# Mutating a minibinder against a bacterial DUF3892 protein

The target was a bacterial DUF3892 domain-containing protein.

Target sequence: MTVRIYQVHMEGGEEHEHIAEVAWVNVADPNEKGTSSRSGMVQWLEEAPSHRAIVSDGMSSVEVGVVNATPKYLRTHADGKWTNNLLALPRY

Starting binder: MSVEEELRILLERARALLKEVLESPEGDSEMVVGLVTDILTIEHILERYERRGASEKEIARDWKTAYRLKRTADRIEAELERRKRERAAAQQ

This is the structural model for those sequences.
């Protein structure tokens, strides 16, 4: 199952570790949608390799991964590098 | 004109365009997901405005969001029109 994260809620700062909640939609069924806490999304991504999250603009996409920190947090990556696409998303 | 007023205009436009995409053989699932996420993004922002308004920083981010969503709607509209012209030409 692949979800598109399209919006973020920030708490306590403007960096990736401050993404507290994400809004998402199932790319195969946009009626399946919701919000998840950072820890909930981290847990979901770590449950199975088939669980995937992306950031997209409709033309290209990048994958969302888990940064192994304390606490773990979300960040996009491409070509073996961490990227900043989550921070560019609209806020709620 | 306020960003809130602009977002309401974009919301109505996105809803109308989603209906057109769903009713058209030229529409595709990527257009649907893109418009659904744009609608949800706007709805979340407008709900924040109704609940508590927005700081100066939030207003600036919301203008950036509105600009991006306008470009997205323009792109989907243009692609849908292009596909309709191609279909019409193929039926001659």
């Amino acid at each position: 199952m692949t979800v598109r994260i399209y919006q973020v809620h920030m708490e306590g700062g403007e960096e990736h570790e401050h993404i507290a909640e994400v809004a998402w939609v199932n790319v195969a069924d946009p009626n399946e949608k919701g919000t998840s806490s950072r820890s909930g999304m981290v847990q979901w991504l770590e449950e199975a390799p088939s669980h995937r999250a992306i950031v997209s603009d409709g033309m290209s996409s990048v994958e969302v991964g888990v940064v192994n920190a304390t606490p773990k947090y979300l960040r996009t990556h491409a070509d073996g590098k961490w990227t900043n696409n989550l921070l560019a998303l609209p806020r709620y | 004109m306020s960003v809130e007023e602009e977002l309401r205009i974009l919301l109505e436009r996105a809803r109308a365009l989603l209906k057109e995409v769903l009713e058209s053989p030229e529409g595709d699932s990527e257009m649907v997901v893109g418009l659904v996420t744009d609608i949800l993004t706007i709805e979340h922002i407008l709900e924040r405005y109704e609940r508590r308004g927005a700081s100066e920083k939030e207003i600036a981010r919301d203008w950036k969001t509105a600009y991006r969503l306008k470009r997205t709607a323009d792109r989907i509209e243009a692609e849908l029109e292009r596909r309709k012209r191609e279909r019409a030409a193929a039926q001659q």

All structures and binding outcomes here were predicted by a computer model, and none was measured.

## 1. Position 61

The first mutant changed R to E at position 61, in the binder's third helix, and was computed to be unfavorable. R61 had formed a salt bridge with target E14 and lain against target R91 despite their like charges. E61 kept no steady contact, plausibly because E14 repelled it.

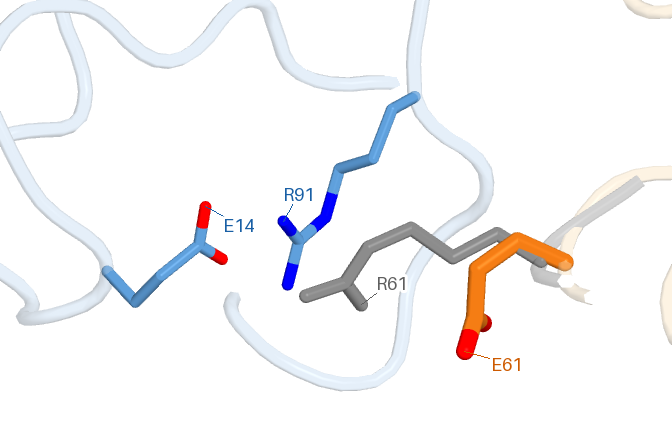
R to E at position 61, with the old side chain in gray, the new one in orange, and target E14 and R91 in blue. In every panel, a dashed line is a polar contact in that particular model; the discussion ignores those that don't recur across predictions.

## 2. Position 33

V to L at position 33, in the second helix, was predicted to be helpful. V33 had touched target V27 and P30, whereas L33 met V25 and V27, suggesting that the longer side chain reached further across this hydrophobic patch. Binder T41 also gained a backbone hydrogen bond with target Q7. This mutant became the current lead.

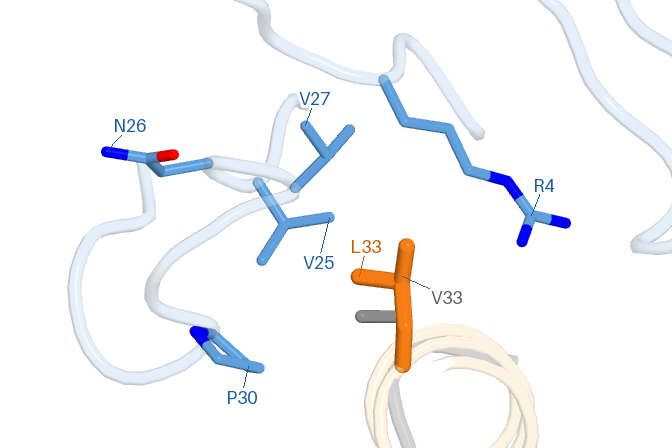
V to L at position 33, beside target V25, V27 and P30.

## 3. Positions 37 and 44

Combining T to D at position 37 with H to A at position 44 had a strongly negative predicted effect. In the second helix, T37 had rested on target R4, Y6 and V25, while H44 had hydrogen-bonded to target Y6 and touched Q7 and Y92. The model could not place this mutant reliably. Burying a charge or removing the histidine ring could each have been costly.

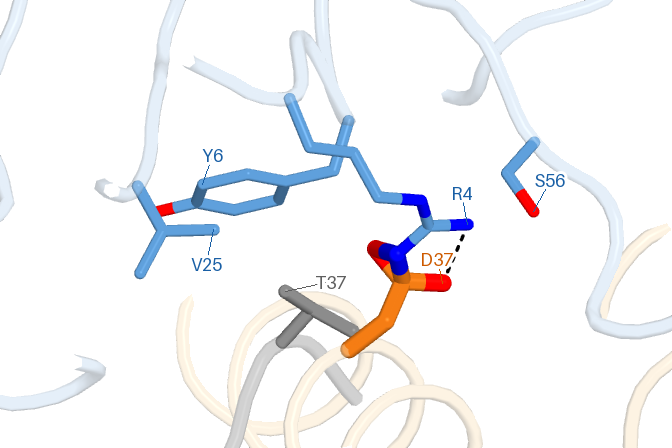
T to D at position 37, near target R4, Y6 and V25.

## 4. Positions 33, 37, 61 and 70

This mutant carried L to S at position 33, T to L at position 37, R to A at position 61 and K to Y at position 70. By the model, it was far less likely to bind. No dependable complex emerged. Losing the hydrophobic contact of binder L33 and the salt bridge of R61 may have mattered, but the effects could not be separated.

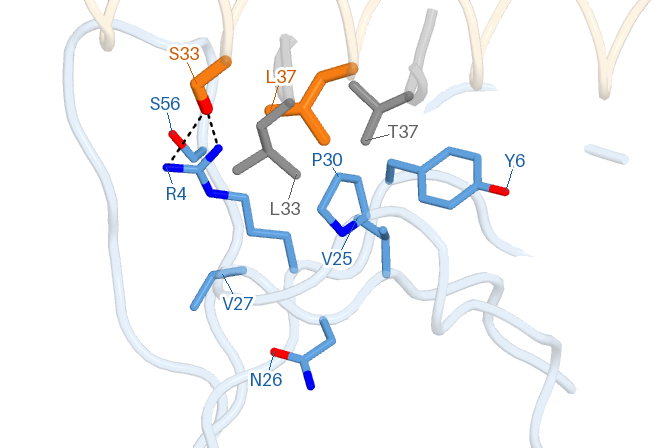
L to S at position 33 and T to L at position 37, with target Y6, V25 and V27.

## 5. Positions 37 and 57

T to I at position 37, together with K to A at position 57, was computed to be favorable. I37 met the same target residues as threonine had: R4, Y6 and V25. Isoleucine keeps threonine's branched shape without the hydroxyl, which may have suited this largely nonpolar surface. Binder position 57 had no steady contact before or after, though an indirect contribution remained possible. Both mutations entered the current lead.

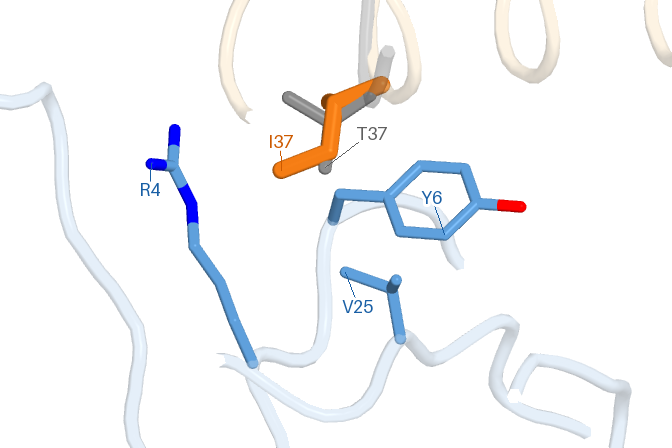
T to I at position 37, with target R4, Y6 and V25.

## 6. Positions 33, 37, 40 and 44

The mutations were L to T at position 33, I to L at position 37, L to A at position 40 and H to R at position 44, and the set was predicted to be very harmful. The original residues had lined one face of the second helix, with L40 against target Y6 and K33. The binding geometry became uncertain, perhaps because so much of that face was reshaped.

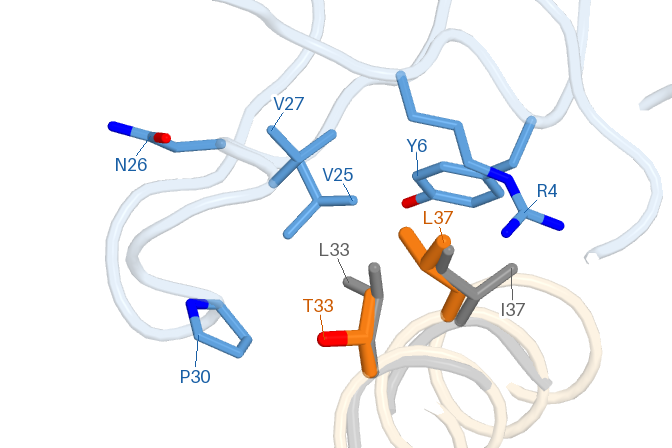
L to T at position 33 and I to L at position 37, overlaid on the earlier pose near target Y6, V25 and V27.

## 7. Positions 33, 37, 40 and 45

L to M at position 33, I to Q at position 37, L to K at position 40 and I to L at position 45 were together computed to be highly unfavorable. The model found no convincing way to dock the mutant. One possible cause was that polar side chains replaced the hydrophobic I37 and L40, which had covered target Y6.

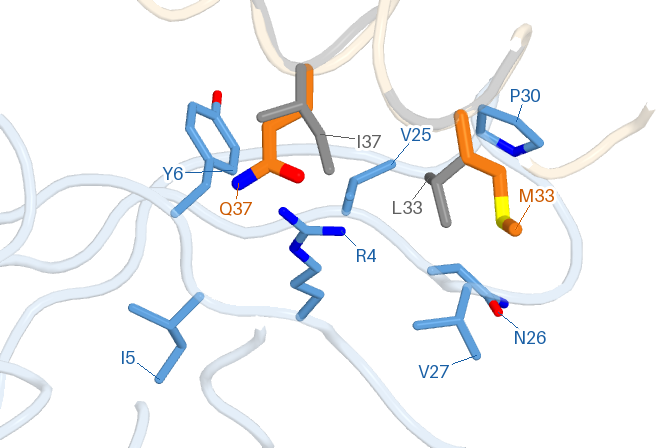
L to M at position 33 and I to Q at position 37, superimposed on the earlier pose beside target Y6, V25 and V27.

## 8. Positions 37, 40, 48 and 65

For I to P at position 37, L to D at position 40, R to Y at position 48 and T to D at position 65, the predicted effect was sharply negative. Binder R48 had hydrogen-bonded to the backbone of target R91, and binder T65 had leaned on target P90. The mutant's placement was unreliable. Proline may have distorted the second helix, and the aspartates would have brought charge to nonpolar contacts.

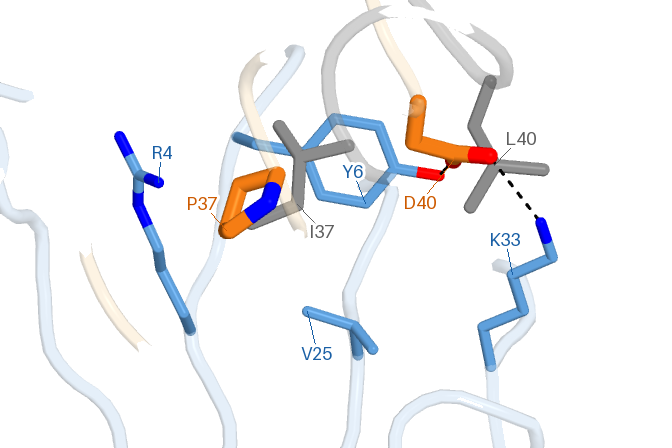
I to P at position 37 and L to D at position 40, with target R4, Y6, V25 and K33.

## 9. Position 44

H to K at position 44 made the design less likely to bind, by the model. K44 still touched target Q7 and Y92 and reached A23, but lost histidine's hydrogen bond and packing with target Y6. A compact polar ring apparently fitted better than a flexible, charged chain.

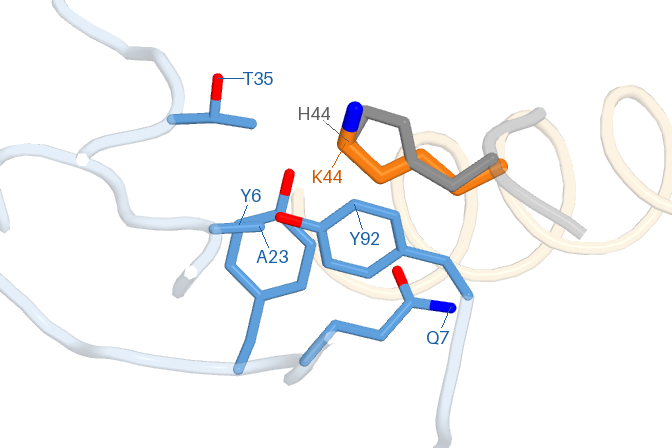
H to K at position 44, among target Y6, Q7, A23 and Y92.

## 10. Position 40

On its own, L to A at position 40 was predicted to be harmless, with no clear gain. A40 kept contact with target Y6 but let go of target K33, which binder V36 picked up, perhaps compensating. Binder L33 lost target V27, and the hydrogen bond from binder H44 moved from target Y6 to Q7. The current lead kept its leucine.

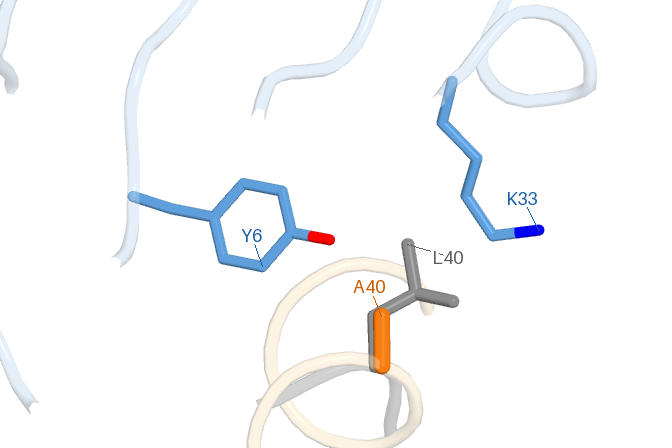
L to A at position 40, beside target Y6 and K33.

## 11. Position 45

I to H at position 45, in the second helix, had a large negative predicted effect. I45 had only grazed target Q7 and R91. H45 hydrogen-bonded to Q7, but binder T41 lost its backbone bond to that residue. Binder H44 also switched its hydrogen bond from target Y6 to Q7 and stopped packing against Q7. The added polar group seemed to disturb a better arrangement.

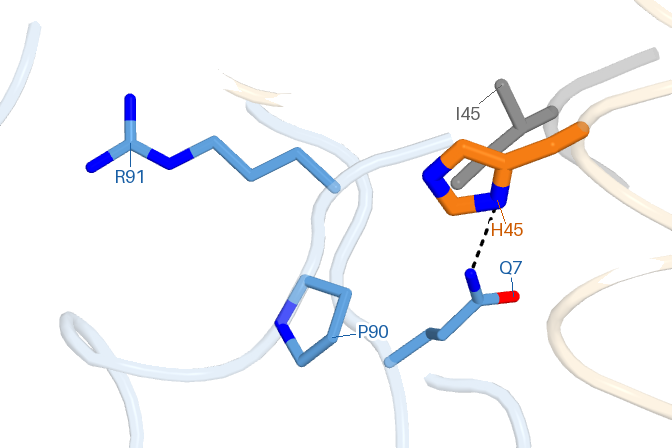
I to H at position 45, near target Q7, P90 and R91.

## 12. Positions 44 and 70

Pairing H to K at position 44 with K to Y at position 70 was computed to be very unfavorable. The ring that had engaged target Y6 was gone and, unlike with K44 alone, no trustworthy complex was predicted. Binder K70, in the third helix, had no steady target contact, so the contacts did not explain the extra penalty.

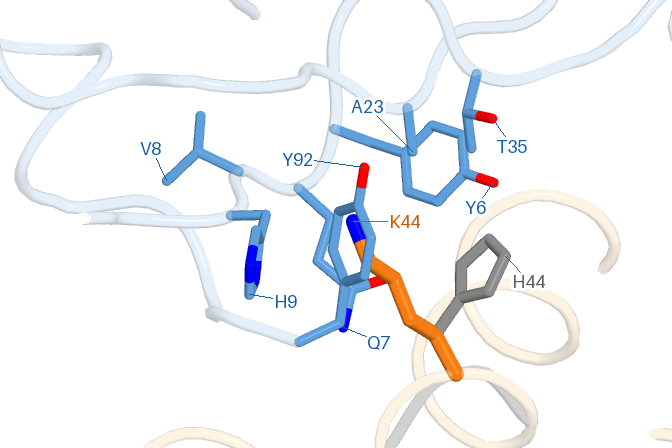
H to K at position 44, laid over the earlier pose with target Y6, Q7 and Y92.

## 13. Positions 40, 46, 48 and 68

This mutant combined L to A at position 40, L to A at position 46, R to K at position 48 and R to M at position 68. By the model, it was more likely to bind, and it became the current lead.

A40 again kept target Y6 while binder V36 took over target K33. Position 46 stayed out of steady contact. K48 gave up arginine's hydrogen bond to the backbone of target R91 and lay against target Y92, whose backbone gained a hydrogen bond from binder R52. M68 settled onto target P90, which R68 had only brushed. Since A40 alone had been neutral, a better fit around the target's C-terminus was a plausible explanation, though no single mutation could be credited.

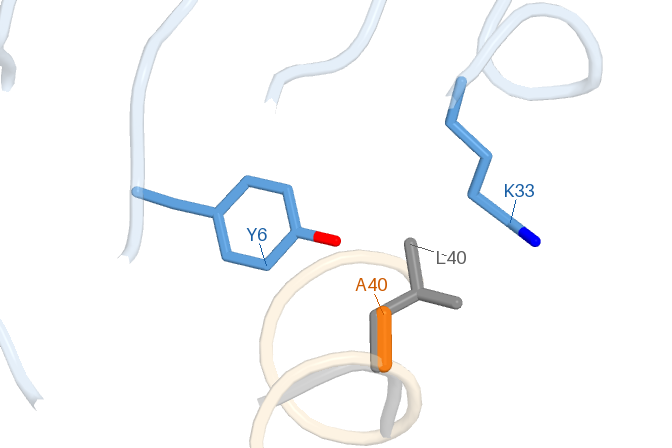
L to A at position 40, with target Y6 and K33.

## 14. Positions 52 and 65

R to W at position 52 and T to N at position 65 were jointly predicted to be very harmful. The model settled on no reliable arrangement. Bulky tryptophan may have failed to replace arginine's bond to the backbone of target Y92, and asparagine lacks the methyl group that threonine could offer target P90.

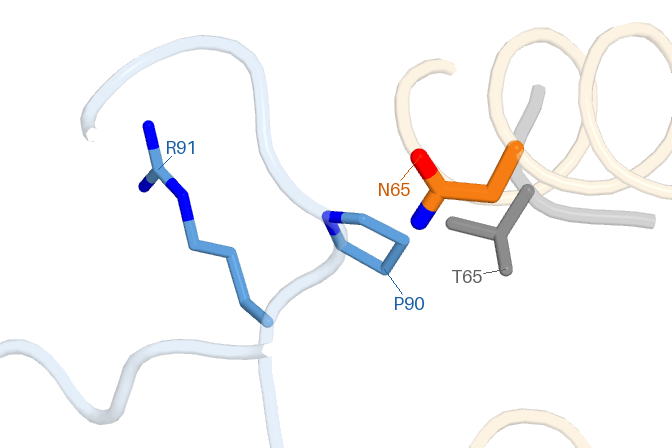
T to N at position 65, next to target P90 and R91.

## 15. Positions 52 and 61

With R to Q at position 52 and R to E at position 61, the predicted effect was strongly negative. Neither new residue held a steady contact, so the bond to target Y92 and the salt bridge to target E14 vanished. Binder K48 also came away from Y92. E61 had been unfavorable in the starting design, and the losses at Y92 probably added to that cost.

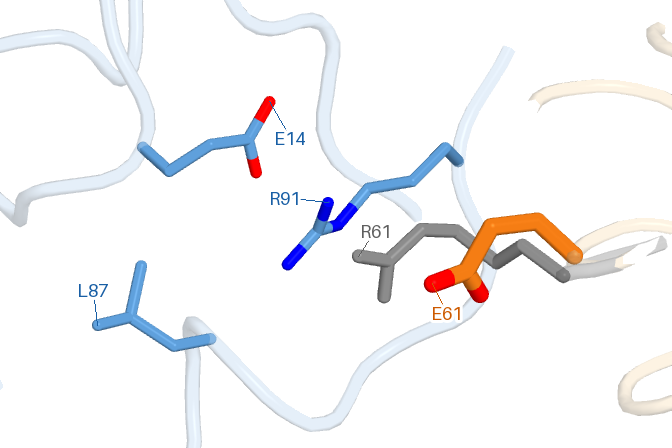
R to E at position 61, with target E14, L87 and R91.

## 16. Positions 37 and 44

I to T at position 37 plus H to F at position 44 left the binder much less likely to bind, by the model. T37 kept target Y6 and V25 but lost R4. F44 kept target Q7 and Y92 but traded Y6 for T35. Binder R52 and M68 also lost their contacts, suggesting a wider shift of the interface.

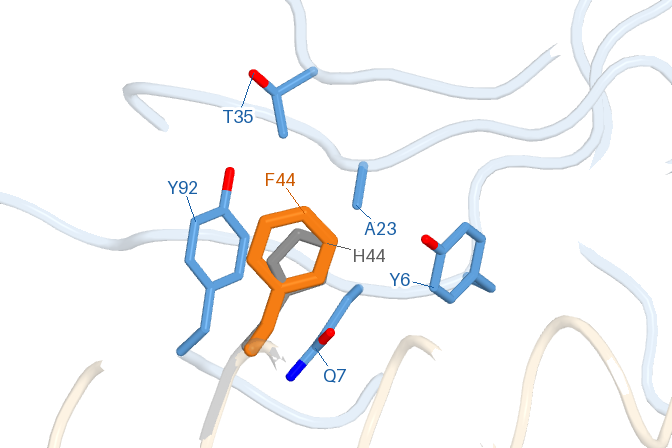
H to F at position 44, among target Y6, Q7, T35 and Y92.

## What the predictions favor

The best design was mutant 13, which the model rated far more likely to bind than the start. Its mutations had introduced L33, I37, A40, A46, K48, A57 and M68.

Final binder: MSVEEELRILLERARALLKEVLESPEGDSEMVLGLVIDIATIEHIAEKYERRGASEAEIARDWKTAYMLKRTADRIEAELERRKRERAAAQQ

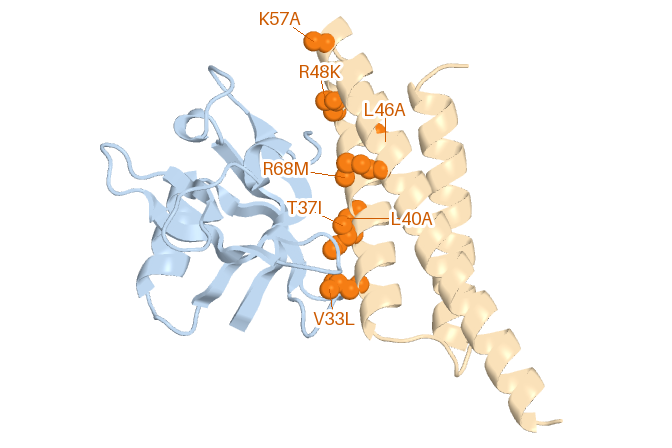
The final complex, with the target in pale blue, the binder in pale orange and the mutated side chains as orange spheres.

The predictions favor a second helix with a hydrophobic face: leucine at position 33 against target V25, V27 and P30, and isoleucine at 37 against target R4, Y6 and V25. Either leucine or alanine serves at 40. Further along, they favor threonine at 41 beside target Q7, and histidine at 44 among target Y6, Q7 and Y92.

Near the target's C-terminus, the favored design offers long basic side chains at 48 and 52 to Y92, and threonine at 65 and methionine at 68 to P90, although these positions were varied only in combination. Arginine at 61 pairs with target E14.

The clearest things to avoid are glutamate at 61, lysine at 44 and histidine at 45, each predicted to be harmful alone. With less certainty, the combined mutants also argue against polar residues at 33 and 37, charge at 40 and proline within the contacting helix.